# Editing a minibinder against a thiamine-binding protein domain

The surface covered by this binder has two parts, a helix and a neighbouring strand. It belongs to a thiamine-binding protein domain-containing protein from the TACK group, and the binder is a 76-residue minibinder. All structures and binding outcomes here were predicted by computer, not measured.

Target sequence: MAKMVVSLSVTPLGTGSTSLSKHVKKVTDIIRESGLRYRTGAGFTDIELDSYRQLADLLDKIEKTLVDMGVQRISYVVKIDRRIDKELFIEEKIARAEGI

Starting binder: NMNMELYKKQIRELLAALRKNPRSSIVRQATAGKINEALLYGIHLLVLGADEKEVDRFLDFAVEGLAEYFEEVRNA

A model of the two together, with the target as the first chain:
Amino acid sequence: MAKMVVSLSVTPLGTGSTSLSKHVKKVTDIIRESGLRYRTGAGFTDIELDSYRQLADLLDKIEKTLVDMGVQRISYVVKIDRRIDKELFIEEKIARAEGI
Amino acid sequence: NMNMELYKKQIRELLAALRKNPRSSIVRQATAGKINEALLYGIHLLVLGADEKEVDRFLDFAVEGLAEYFEEVRNA
């Protein structure tokens, strides 16, 4: 029963390569293996979370993993959608937007 | 926390400027950028083991600021 949906963009910088596919795959794997509900879109991944603590733990793991891969700078963009009057699910959000 | 209070002051000032000039590209970028910095600062404090209740209140403030930002931009 998610309390928030977080839209996350993680951009590794300073790798010396124009290909970020292995870094993007690793970040996606971390999110998938976390057991959290998520949907990867163009440029952002939407993640259902219950607390800021869960978000902090997720980003800590992502950062440590990217640093271990040789990434020297990471740009994060975080959007948090918190529904106080009821909980959000990614599927419910999509159905409302599509009229389903 | 003095850094939390500084972030809150700066966000209030930028949101006030945004309300006065909601179409300004410079004000939009400065406001969104400061709020994103505050969100990441608060998240980092949780990683470092700061008091969760204090940080959660700070993050709630920043999230509320982000909601106001999008409302101002949408309505401009």

In the starting model, binder helix 2 laid Ile43, Leu46 and Val47 against the target helix, while its Asn36 and Leu40 met the strand. Binder helix 3 gathered Asp56, Leu59, Asp60 and Val63 around target Tyr52, and rested Leu66 and Phe70 on target Lys79. Each variant was made from, and compared with, the best design so far, called the parent.

## Variant 1: L46D and D60M

The binder carrying L46D and D60M was predicted to bind far less well than the parent. Binder Leu46 had packed against target Tyr52, Arg53 and Ala56, and binder Asp60 had hydrogen-bonded to that tyrosine. No reliable pose emerged. Putting charge into a packing site or losing the hydrogen bond could each have been responsible.

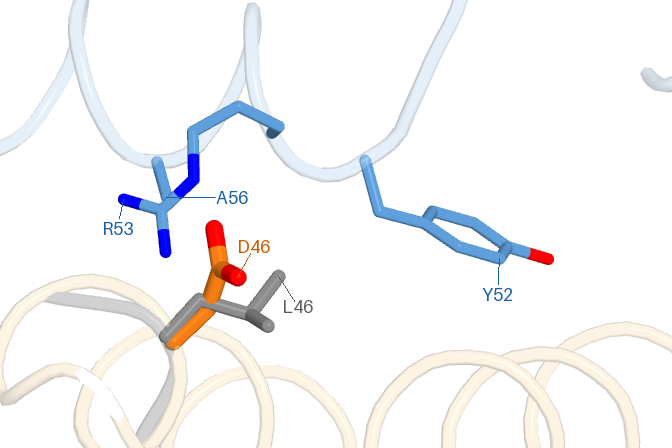
L46D laid onto the parent's pose, with the old side chain gray, the new one orange, and target Tyr52, Arg53 and Ala56 blue. Each close-up shows one of several predicted models, with close polar atoms joined by dashes; the text counts only contacts that most of the models share.

## Variant 2: L46I and L66R

For L46I with L66R, the binding prediction was unfavorable, and the binder's placement was uncertain. Isoleucine branches closer to the backbone than leucine and may have fitted the target helix less well. Arginine at binder position 66 would also have brought positive charge toward target Lys79, where leucine had packed.

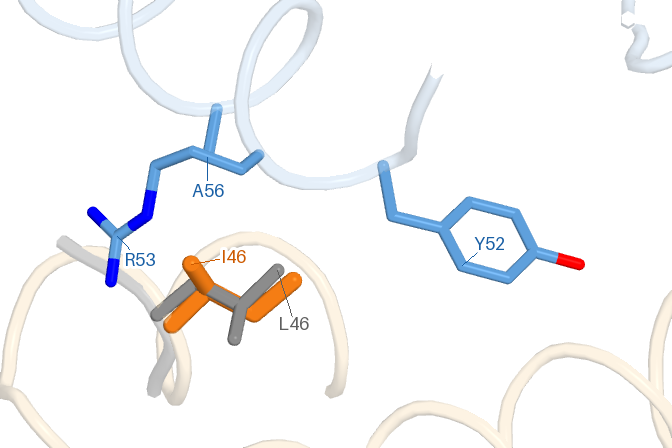
L46I beside target Tyr52, Arg53 and Ala56.

## Variant 3: N36I

N36I was judged strongly detrimental to predicted binding. Binder Asn36 had hydrogen-bonded to the backbone of target Tyr76 and Val78. Isoleucine's side chain cannot make such bonds, which may explain why no convincing complex formed.

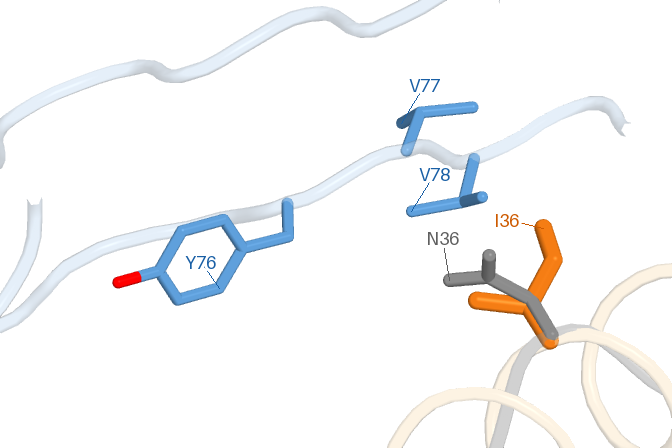
N36I laid onto the parent's pose, near target Tyr76, Val77 and Val78.

## Variant 4: D60A and L66Y

With D60A and L66Y, predicted affinity fell sharply, leaving no dependable pose. Alanine could not keep the hydrogen bond from binder position 60 to target Tyr52, and tyrosine required more room than leucine beside target Lys79. Either helix 3 edit might have caused the loss.

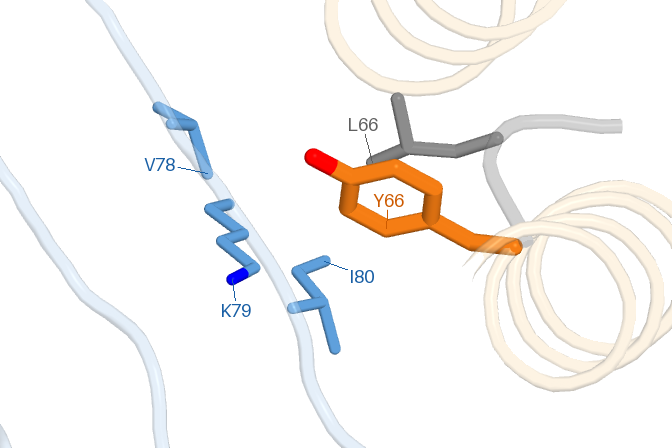
L66Y beside target Val78, Lys79 and Ile80.

## Variant 5: N36Y

N36Y greatly reduced modelled engagement with the target, and the binder could not be placed reliably. Tyrosine can form hydrogen bonds, but its hydroxyl sits beyond a large ring, probably too far out to replace the asparagine amide against the target strand.

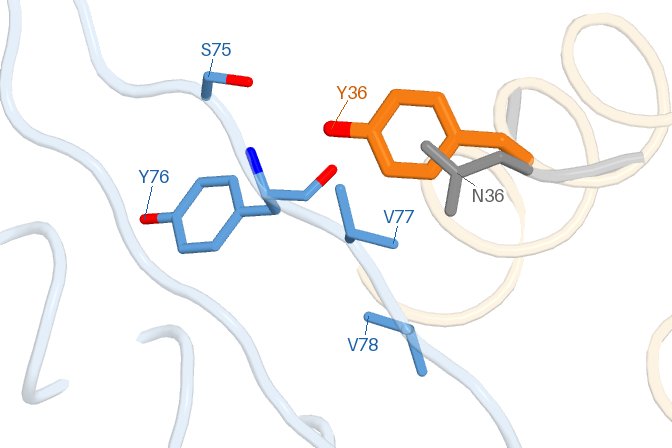
N36Y laid onto the parent's pose, near target Ser75, Tyr76, Val77 and Val78.

## Variant 6: I43L

The binder carrying I43L far outperformed the parent in predicted binding. On binder helix 2, Ile43 had touched target Leu55, Ala56 and Leu59. Leucine kept the first two contacts and exchanged the third for target Tyr52. The two side chains are isomers, so the gain probably came from shape, with the branch moved one carbon outward. This variant became the parent.

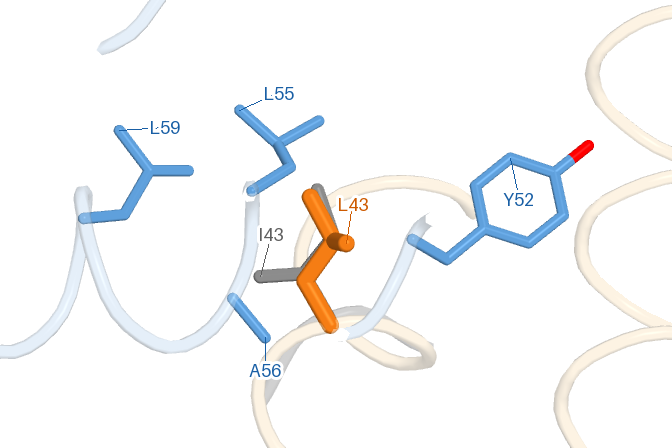
I43L among target Tyr52, Leu55, Ala56 and Leu59.

## Variant 7: N36R and L66W

The prediction for N36R with L66W was strongly unfavorable. Binder Arg36 made no lasting contact in place of the hydrogen bonds to the strand, and Trp66 only grazed target Val78, whereas leucine had rested on target Lys79. Target Tyr52 also lost its packing with binder Leu43 and gained some with binder Asp60, suggesting that the interface had shifted.

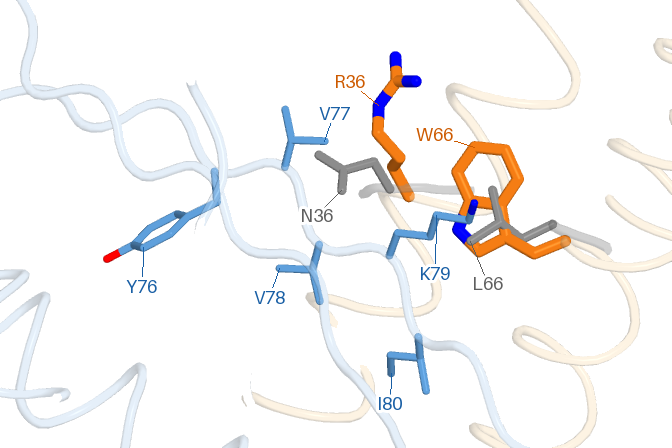
L66W and N36R along target Tyr76 through Ile80.

## Variant 8: E64D

E64D came out as highly detrimental to computed binding, with no trustworthy pose. The edit kept the charge and shortened a helix 3 side chain by one carbon. Binder Glu64 had made no stable target contact, so the contacts did not explain this result.

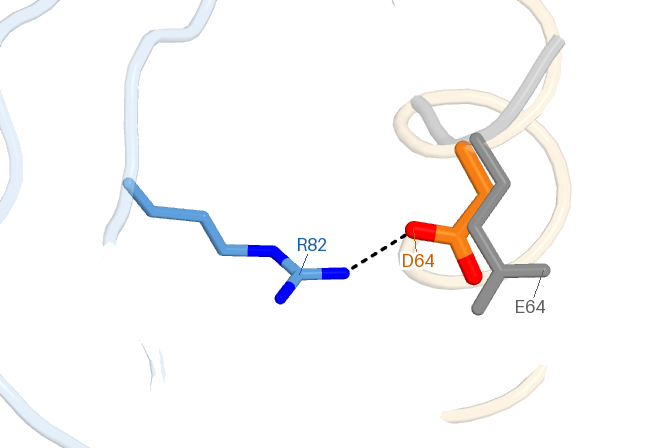
E64D near target Arg82.

## Variant 9: V47W and V63W

With V47W and V63W, expected affinity dropped steeply. Binder Val47 had sat against target Ala56 and Asp60, and binder Val63 against target Tyr52 and Ile80. No clear binding arrangement remained, plausibly because one or both sites lacked room for tryptophan's double ring.

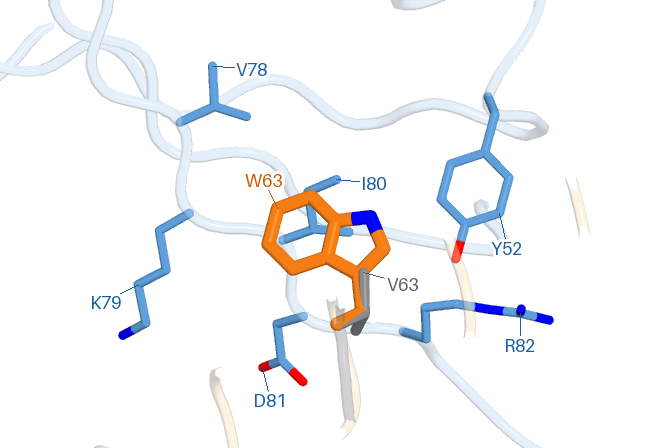
V63W laid onto the parent's pose, near target Tyr52 and Val78 through Arg82.

## Variant 10: N36L

N36L left predicted engagement far below the parent's, and the pose was unresolved. Leucine resembles asparagine in size and branching but lacks its amide. This suggested that binder position 36 needed the hydrogen bonds to the target backbone, and that filling the space was insufficient.

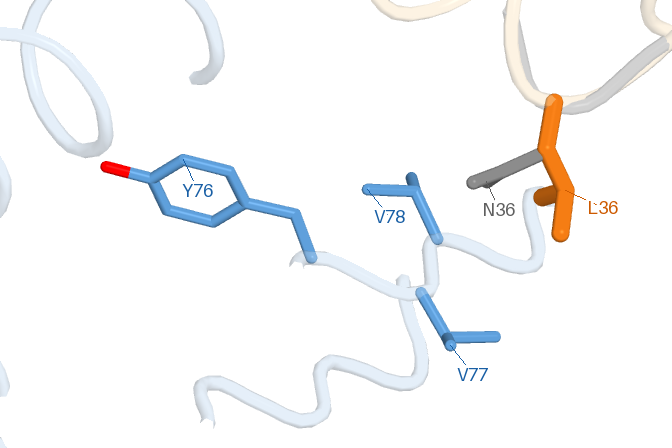
N36L laid onto the parent's pose, near target Tyr76, Val77 and Val78.

## Variant 11: L59V

The L59V binder fell far short of the parent in predicted binding and had no reliable placement. Leu59 on binder helix 3 had packed against target Tyr52. Valine is also hydrophobic, but it is shorter and less suited to helices, so it may have missed the ring or unsettled the helix.

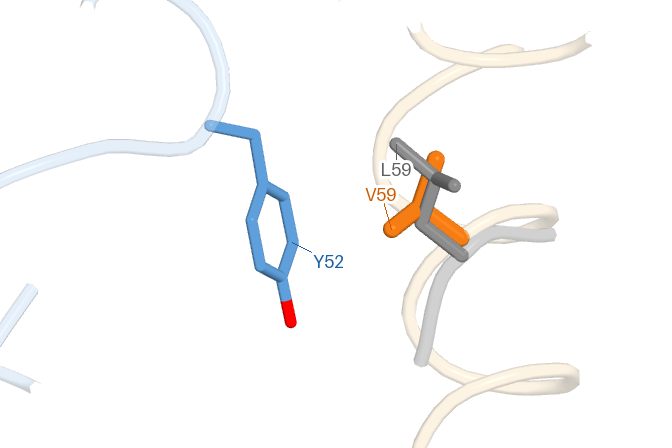
L59V beside target Tyr52.

## Variant 12: L39I and D56N

For L39I with D56N, the binding prediction was favorable. Binder Leu39, on helix 2, had only brushed target Val78 and Ile80, whereas isoleucine packed against both. Binder position 56 lay against target Tyr52 before and after. Closer hydrophobic contact with the strand was a plausible cause, although this pair alone could not establish it. Both edits were carried forward.

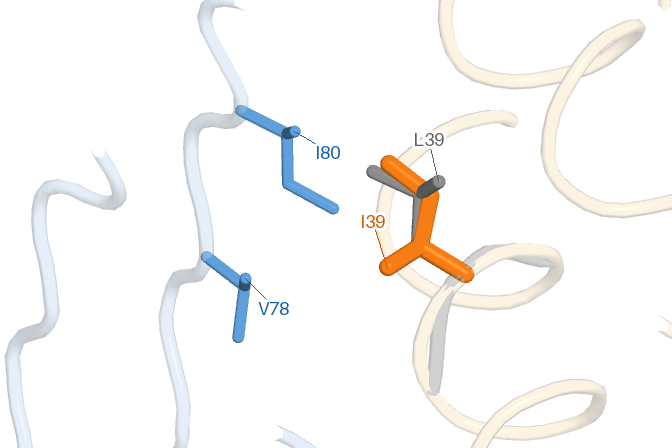
L39I beside target Val78 and Ile80, with the old binder laid onto the new pose.

## Variant 13: H44R and E64D

H44R with E64D was judged beneficial to modelled binding. Neither original residue had held a steady contact. Now binder Arg44 formed salt bridges with Asp60 and Glu63 on the target helix, and binder Asp64 formed one with target Arg82. Binder Asp60 also packed against that arginine.

E64D alone had fared very poorly in an earlier parent, so its effect apparently depended on its surroundings, and H44R was never tried alone. Both edits entered the parent.

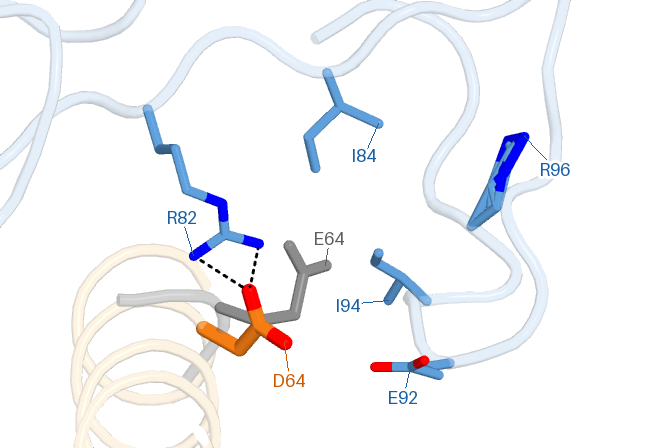
E64D with target Arg82, Ile84, Glu92, Ile94 and Arg96.

## Variant 14: L46E

The L46E variant's predicted affinity decreased greatly, and no credible pose was found. Glutamate might seem a natural partner for target Arg53, but binder Leu46 had also covered target Tyr52 and Ala56. A charged group was probably a poor substitute for that nonpolar packing.

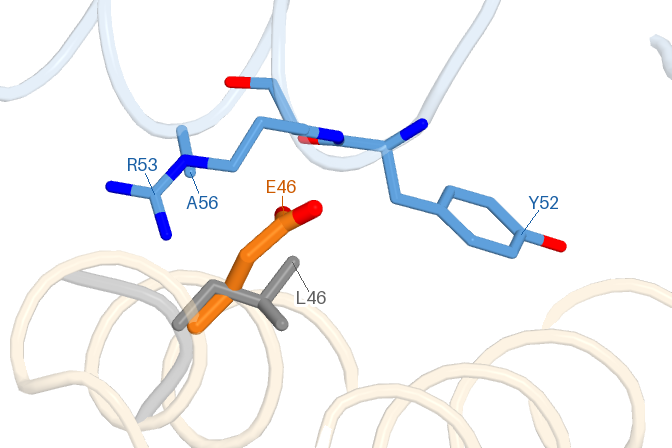
L46E laid onto the parent's pose, near target Tyr52, Arg53 and Ala56.

## Variant 15: E52W and N56F

Together, E52W and N56F severely reduced computed engagement. In the parent, binder Glu52 had only skimmed target Arg53, while binder Asn56 lay against target Tyr52. Two aromatic rings may have crowded this end of helix 3, but the pose was too uncertain to tell.

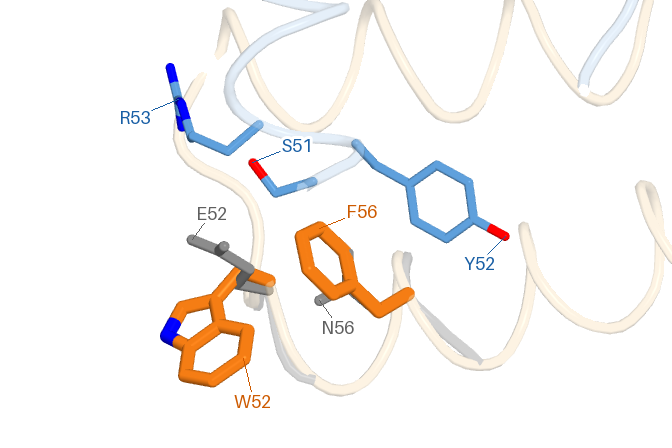
N56F and E52W laid onto the parent's pose, near target Ser51, Tyr52 and Arg53.

## Variant 16: N36F and N56V

The binder carrying N36F and N56V was predicted to bind much more weakly than the parent, and had no settled pose. Phenylalanine could not supply the hydrogen bonds to the target strand, consistent with the other losses at binder position 36. Valine beside target Tyr52 may also have contributed.

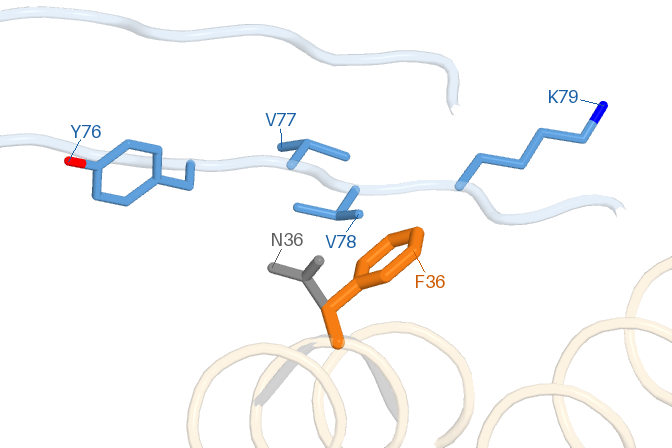
N36F laid onto the parent's pose, near target Tyr76 through Lys79.

## Variant 17: N56D

The binding prediction for N56D was about neutral. The restored aspartate packed against target Tyr52 as asparagine had, so charge seemed to matter little here. This pointed to L39I as the likelier source of the gain in variant 12, although the background had since changed. The parent kept Asn56.

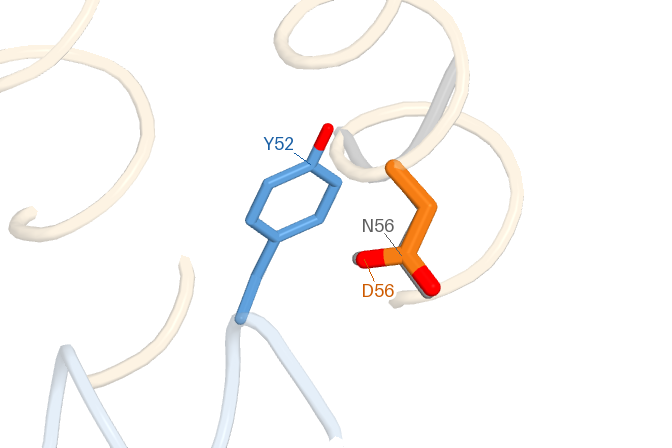
N56D beside target Tyr52.

## Variant 18: L43M and L59F

L43M with L59F proved highly detrimental in the prediction. Binder Met43 kept leucine's contacts and added target Leu59, while binder Phe59 still met target Tyr52. However, target Arg82 lost both its packing with binder Asp60 and its salt bridge with binder Asp64. The new side chains may have nudged helix 3 out of position despite their intact local contacts.

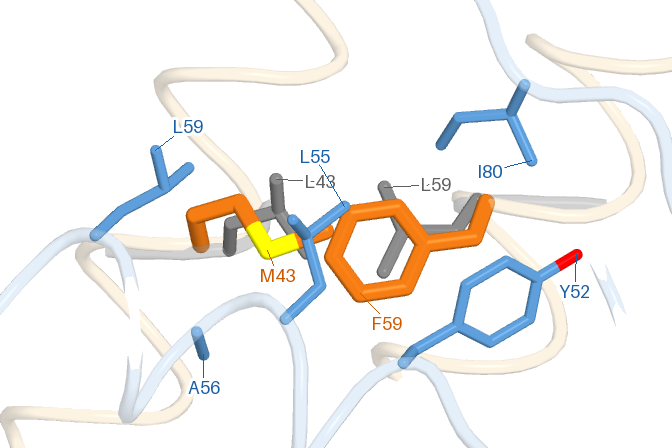
L43M and L59F among target Tyr52, Leu55, Ala56, Leu59 and Ile80, with the old binder laid onto the new pose.

## Variant 19: L46R

With L46R, expected affinity fell far below the parent's, and the complex could not be modelled reliably. Arginine would have replaced leucine's nonpolar packing with positive charge beside target Arg53. Since glutamate had also fared badly, loss of leucine's fit was a likelier explanation than repulsion alone.

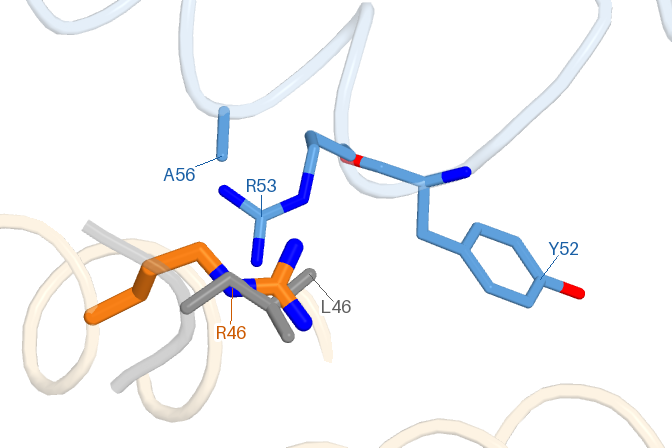
L46R laid onto the parent's pose, near target Tyr52, Arg53 and Ala56.

## The resulting design

The best design was variant 13, carrying L39I, I43L, H44R, D56N and E64D. It ranked far above the start in predicted binding, and its interface was modelled with confidence.

Final binder: NMNMELYKKQIRELLAALRKNPRSSIVRQATAGKINEAILYGLRLLVLGADEKEVNRFLDFAVDGLAEYFEEVRNA

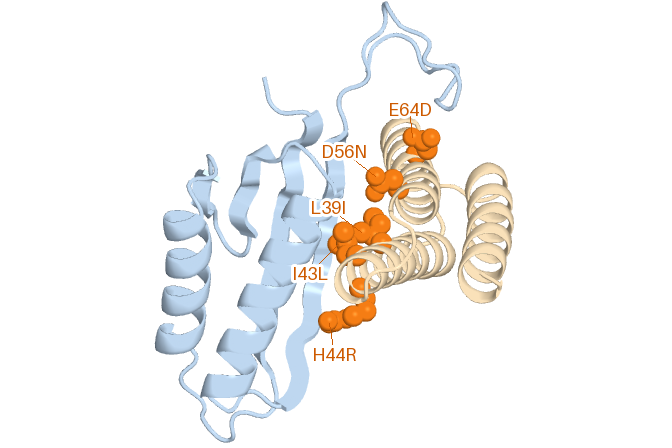
The whole final complex, with the target pale blue, the binder pale orange, and side chains that differ from the start as orange spheres.

## What this target wants from a binder

Along the target strand, the predictions favored asparagine at binder position 36, hydrogen-bonded to the backbone of target Tyr76 and Val78. Every variant that replaced it ranked far lower. Hydrophobic binder residues covered the strand's side chains: Ile39 on target Val78 and Ile80, Leu40 on target Tyr76, and Leu66 and Phe70 on target Lys79.

On the target helix, they favored leucines at binder positions 43, 46 and 59, all touching target Tyr52, with compact valines at binder positions 47 and 63. Binder Asp60 hydrogen-bonded to the same tyrosine, and position 56 accepted asparagine or aspartate. The favored design also matched charges, pairing binder Arg44 with target Asp60 and Glu63, and binder Asp60 and Asp64 with target Arg82.

The predictions argued against replacing binder Asn36, placing either charge at position 46, or shortening Leu59 to valine. They also disfavored adding large aromatic rings at the packing positions, although that evidence came from paired edits.